# Fitting a minibinder to a MarR-type helical surface

This site poses a problem of mixed chemistry: methionine, leucine and valine side chains, which favor burial, lie among charged and amide groups that need water or a polar partner. The target was an HTH marR-type domain-containing protein from Betaproteobacteria, and the binder was a helical miniprotein of 94 residues.

Target sequence: MKRDFTQRFGFLVKSVGKLYSEEFDRLARERIGLTSAQCRLLGALAMHDEDEPLSQAELAQRLDLTPMAVAGLCNRMAAAGWIRREPSATDRRVNRIHLQPSAEKALDAALSISDGLNARVMSVLSQPERAQLLVLLNKVRGSLIDITSGDAQKP

Starting binder: MSRFARRFFRRRLREFLEQARKAKSSEEVMDLGELMFSAIQILRAAAKSNPKGYKAFFDEFEEIIDDLSERFDDPDTQEFLSFLKELVEKGKSS

Folding the sequences together gives this model.
Amino acid sequence: MKRDFTQRFGFLVKSVGKLYSEEFDRLARERIGLTSAQCRLLGALAMHDEDEPLSQAELAQRLDLTPMAVAGLCNRMAAAGWIRREPSATDRRVNRIHLQPSAEKALDAALSISDGLNARVMSVLSQPERAQLLVLLNKVRGSLIDITSGDAQKP
Amino acid sequence: MSRFARRFFRRRLREFLEQARKAKSSEEVMDLGELMFSAIQILRAAAKSNPKGYKAFFDEFEEIIDDLSERFDDPDTQEFLSFLKELVEKGKSS
Repeated sequence: MKRDFTQRFGFLVKSVGKLYSEEFDRLARERIGLTSAQCRLLGALAMHDEDEPLSQAELAQRLDLTPMAVAGLCNRMAAAGWIRREPSATDRRVNRIHLQPSAEKALDAALSISDGLNARVMSVLSQPERAQLLVLLNKVRGSLIDITSGDAQKP
Repeated sequence: MSRFARRFFRRRLREFLEQARKAKSSEEVMDLGELMFSAIQILRAAAKSNPKGYKAFFDEFEEIIDDLSERFDDPDTQEFLSFLKELVEKGKSS
């Protein structure tokens, strides 16, 4: 009898995450002309304190991209008018990255896409089931954060 | 706090408050709660290094949650609202 890995927790988490991300990417490209990486970059800048520099190296780490890939992404996004960059006065290796007004509209659209997608994806669940899923996923996420930051389960 | 974050949360909270005032069924409250969950998690992430700077937004979420809890008493709704309130309380502490 072949083992069925499709019911294992790790497979389900990866599969759900991948399918969700792929559909978000499709909608974001179709409706606002951005990729998920571009939306994630704009989101990181939007919630960052405007008075603190956010370097391209910090962006690379948050986005899980190489510094060269982030530099190219930032160049294209600045040329397209989504962001503006300025060098740090105290460290030439650091750029302050600022959102342009067009980026605020794009972020609002991305959040609307996310809200609509979440409703569609969870429509197969009852409302109590949707609430319980969020509670349980939050608990599991918290456990994973603890494990990966502290090795809480070392034998 | 960034200008975008202040504008975003102010707008979202205004929308949530309006929906909470108009809510007539537990179904509407549970749908609203799902949207508030997403916004609360964004707020918690944004406030990570400066929770006191974002305290007013956490207080506003708490006020909405408390109002809904007083008006809708079914067990599933109460449990979900209690979970959301716990998230807000965690976000307010440094």

Every structure and binding outcome here was computed, and none was measured. Each step mutated the working design, the best so far, and was compared with it.

## Step 1: R7T

R7, in binder helix 1, packed against target E104 and formed a salt bridge with it. Threonine made a far poorer predicted binder, with no reliable bound structure. A short, neutral side chain probably could not replace the ion pair.

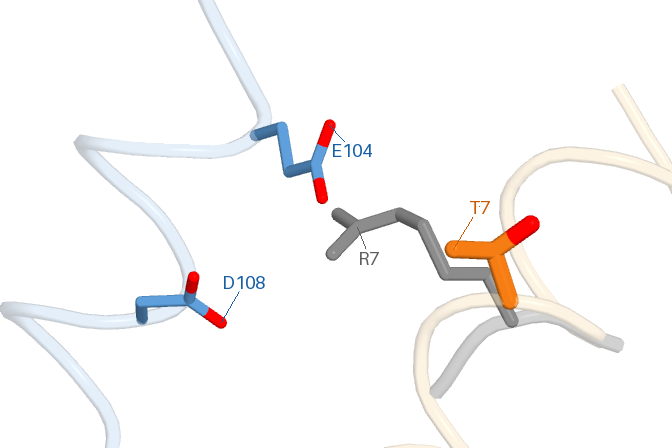
R7T near target E104 and D108, with the old side chain gray, the new one orange and target residues blue. These views use one predicted model apiece and draw its polar contacts as dashes; the text follows the consensus of the predictions, so the two can differ.

## Step 2: F83A

F83, in binder helix 4, rested on target V135 and N138. The alanine variant ranked much lower and could not be placed with confidence. A methyl group likely left this patch uncovered.

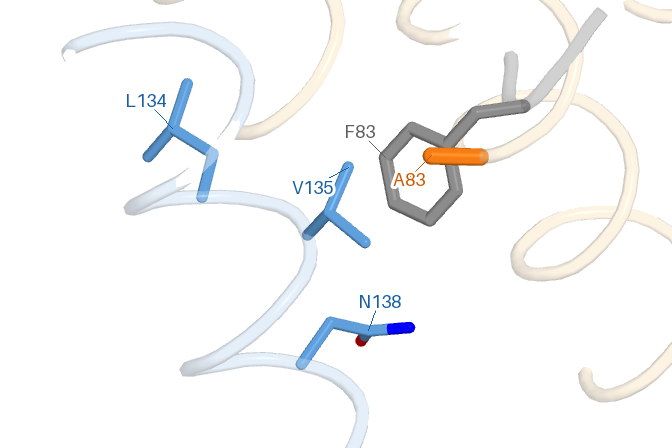
F83A beside target L134, V135 and N138.

## Step 3: M30T

M30, in binder helix 2, lay against target Q127. With threonine, the ranking fell steeply and the binding mode became uncertain. Threonine has less reach and, being beta-branched, suits helices less well; either could have mattered.

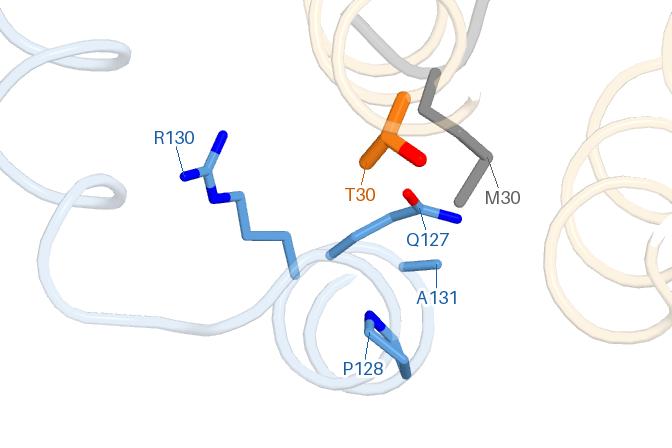
M30T with target Q127, P128, R130 and A131.

## Step 4: F4V, R7Q and M30S

F4, in binder helix 1, packed against target A46, M47, E104 and L107, while R7 paired with E104 and M30 touched Q127. The triple mutant was a much poorer predicted binder. No dependable complex emerged. A ring, a charge and a long nonpolar chain went together, so no single loss can be blamed.

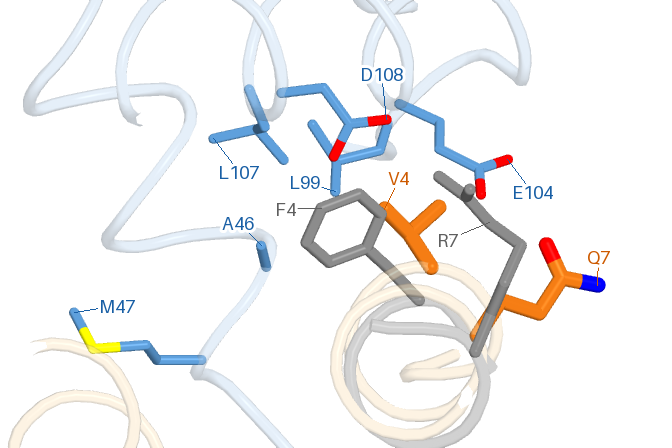
F4V and R7Q near target A46, M47, E104 and L107.

## Step 5: F37L

The ring of F37, in binder helix 2, met target L134. Leucine ranked far lower, leaving the binder's position unresolved. Nonpolar character alone was apparently insufficient, and a ring's broad face may fit better.

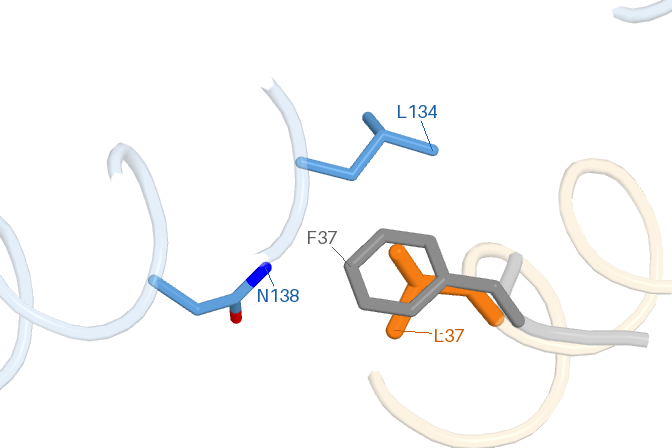
F37L opposite target L134 and N138.

## Step 6: F4R

Binder F4 occupied the patch formed by target A46, M47, E104 and L107. Arginine gave a far poorer predicted binder with no convincing placement. Despite the acid nearby, this largely nonpolar patch probably suited a ring better than a charge.

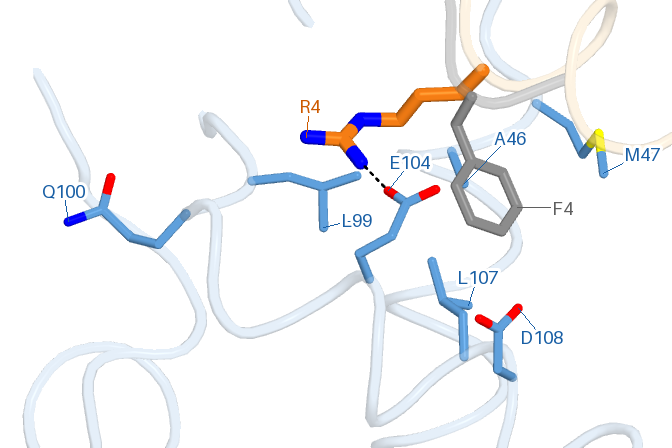
F4R among target A46, M47, E104, L107 and D108.

## Step 7: Q41T

Q41, in binder helix 2, hydrogen-bonded to target N138. The threonine variant ranked well below the working design, and its docking was unreliable. Its hydroxyl may have sat too near the backbone to reach that partner.

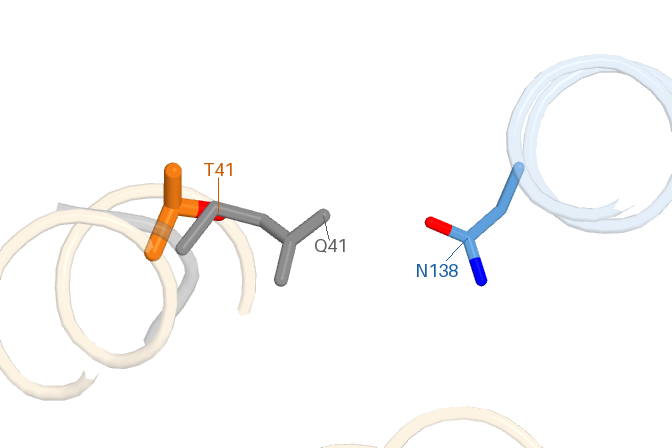
Q41T facing target N138.

## Step 8: E34P

E34, in binder helix 2, packed against target R130 and formed a salt bridge with it. Proline lowered the ranking sharply and yielded no trustworthy complex. Lacking a backbone amide hydrogen, it probably disturbed the helix, so this said little about the need for a charge.

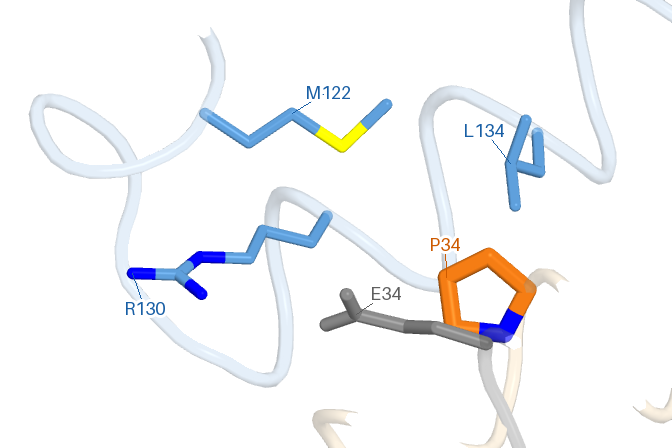
E34P near target M122, R130 and L134.

## Step 9: D31A

D31, in binder helix 2, made a hydrogen bond to target Q127 and a salt bridge with R130. Alanine produced a better predicted binder, which became the working design. A31 only grazed Q127, so the contacts did not explain the gain. Alanine's preference for helices may have outweighed the lost polar interactions.

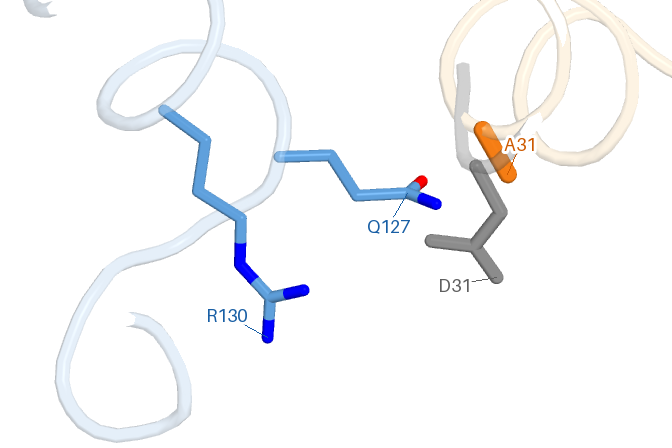
D31A beside target Q127 and R130.

## Step 10: F4K

Binder F4 still lay against target A46, M47, E104 and L107. With lysine there, the design ranked far lower and had no well-defined bound arrangement. As with arginine, a flexible, charged chain seemed a poor substitute for the ring.

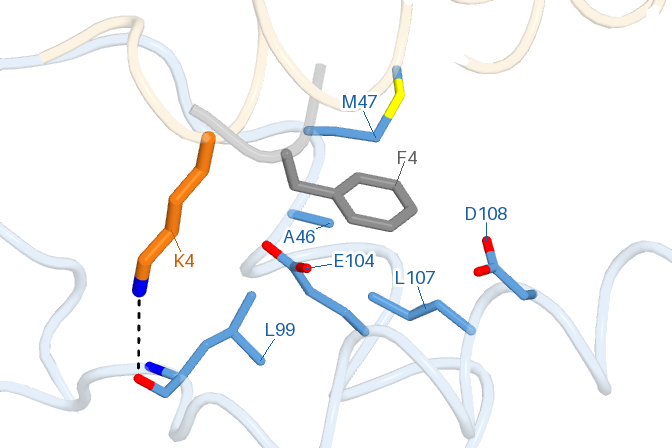
F4K with target A46, M47, E104, L107 and D108.

## Step 11: F4Y

This mutation added a hydroxyl to binder F4, whose ring touched target A46, M47, E104 and L107. The design ranked higher and was carried forward, now holding D31A and F4Y. Y4 kept that packing and gained a hydrogen bond to target D108. Tyrosine likely served both the nonpolar patch and its acidic rim.

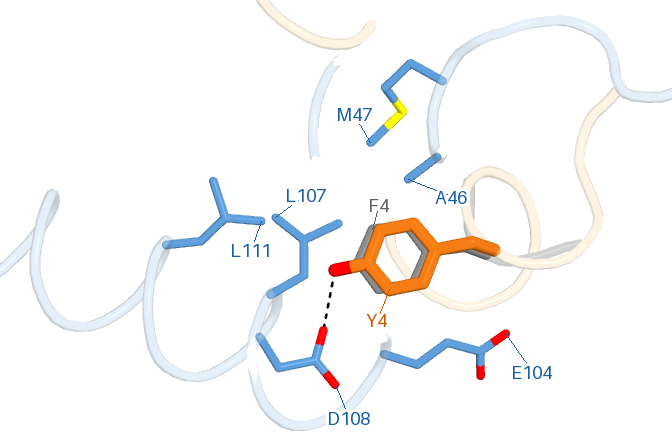
F4Y among target A46, M47, E104, L107 and D108.

## Step 12: R12M

R12, in binder helix 1, formed a salt bridge with target D115. Methionine made a much poorer predicted binder. M12 packed against target L111 instead, which apparently did not make up for the lost ion pair.

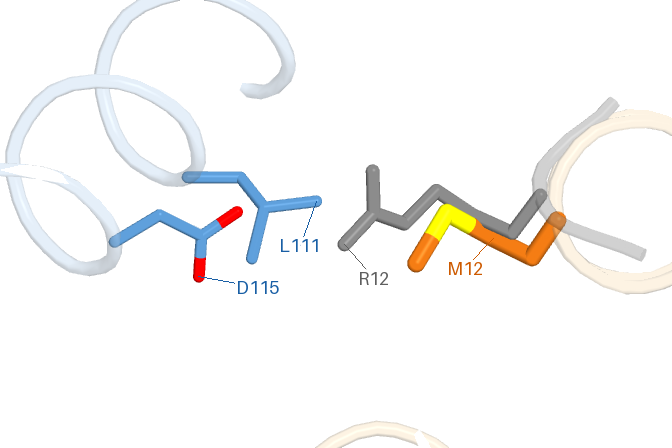
R12M near target L111 and D115.

## Step 13: E27D, E34V and F37Y

In binder helix 2, E27 touched target Q127, E34 paired with R130, and F37 packed on L134. Together the mutations gave a better predicted binder, the new working design.

D27 stayed against Q127, V34 gave up the salt bridge and packed on R130 and L134, and Y37 kept L134 while adding packing and a hydrogen bond to N138. Elsewhere, binder M30 reached target P128 as binder D76 left it, and binder N50 hydrogen-bonded to target D49. Fuller coverage of L134 and the new hydrogen bonds may have helped, but no mutation was tested alone.

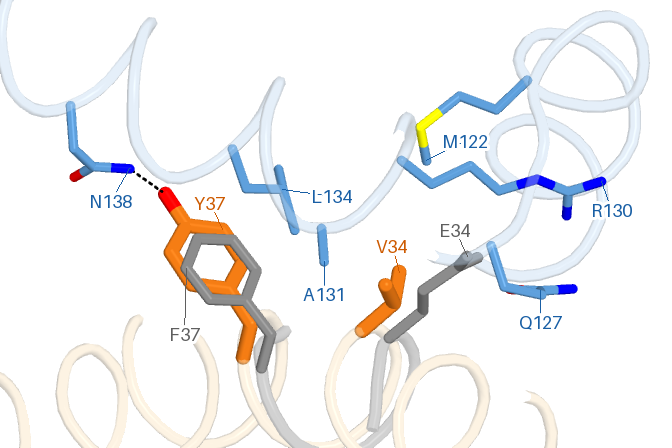
E34V and F37Y facing target R130, L134 and N138.

## Step 14: Y4F

Binder Y4 packed on target A46, M47, E104, L107 and D108, hydrogen-bonding to the last. Restoring phenylalanine sent the ranking far lower, with no credible docking. This supported a role for the hydroxyl, although the contacts did not explain so large a drop when earlier designs had accommodated F4.

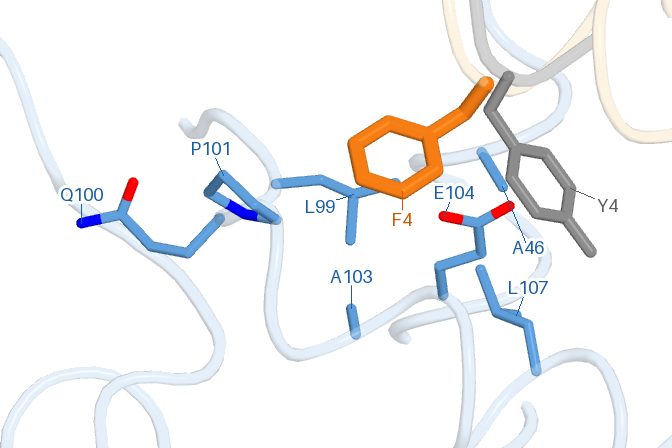
Y4F near target A46, L99, E104 and L107.

## Step 15: Y54W

Y54, in binder helix 3, hydrogen-bonded to the backbone of target M47. Tryptophan ranked about level with the working design and was not kept. W54 made no consistent target contact. Binder A5 gained M47 as Y4 and F8 lost it, and the bond from binder N50 to target D49 disappeared. This region could apparently rearrange at little cost.

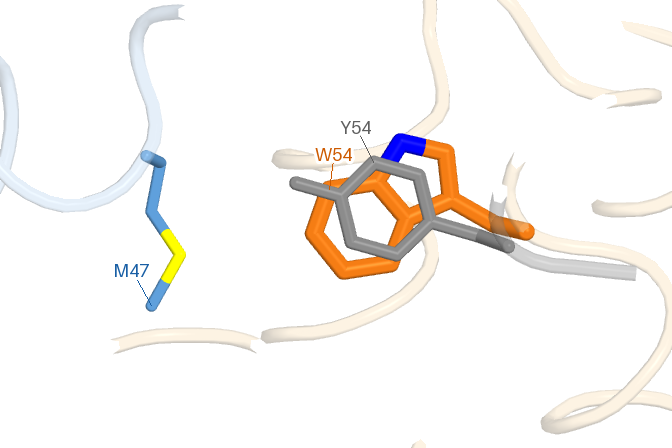
Y54W beside target M47.

## Step 16: Y4A, R12K and S38H

Binder Y4 covered the patch around target L107 and bonded to D108, R12 paired with D115, and S38, in helix 2, brushed target N118. The combination was a far poorer predicted binder, and its placement was uncertain. Losing the ring was a plausible cause, but the other mutations may have contributed.

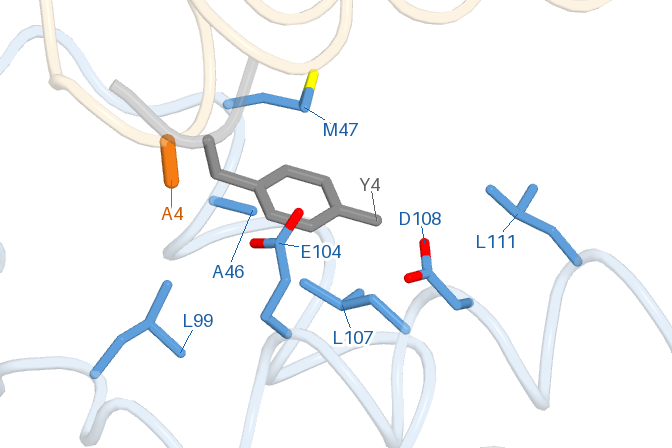
Y4A with target A46, M47, E104, L107 and D108.

## What this target wants from a binder

The best design came from step 13 and carried F4Y, E27D, D31A, E34V and F37Y. It ranked far higher than the start, with a confidently predicted interface.

Final binder: MSRYARRFFRRRLREFLEQARKAKSSDEVMALGVLMYSAIQILRAAAKSNPKGYKAFFDEFEEIIDDLSERFDDPDTQEFLSFLKELVEKGKSS

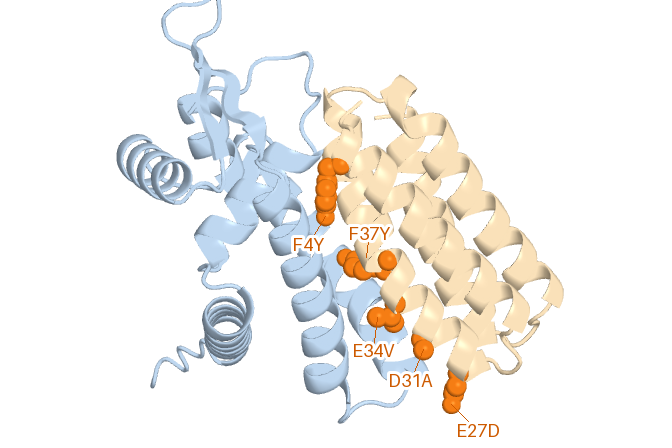
The final complex, with the target pale blue, the binder pale orange and side chains that differ from the start as orange spheres.

On binder helix 1, the predictions favor tyrosine at position 4, covering target A46, M47 and L107 while bonding to D108. They also favor keeping R7 and R12 opposite target E104 and D115. Binder F8 and R11 add packing and a salt bridge, but were never varied.

Along the target's Q127 to N138 stretch, they favor a long nonpolar side chain at binder position 30 and aromatic rings at 37 and 83. Alanine is preferred to aspartate at 31, while D27, V34 and Y37 are supported only as a set. Glutamine is preferred to threonine at 41, although its hydrogen bond was absent from the final model.

The predictions argue against a positive charge at binder position 4, smaller side chains in place of the contacting rings, neutral replacements for R7 or R12, and proline within helix 2.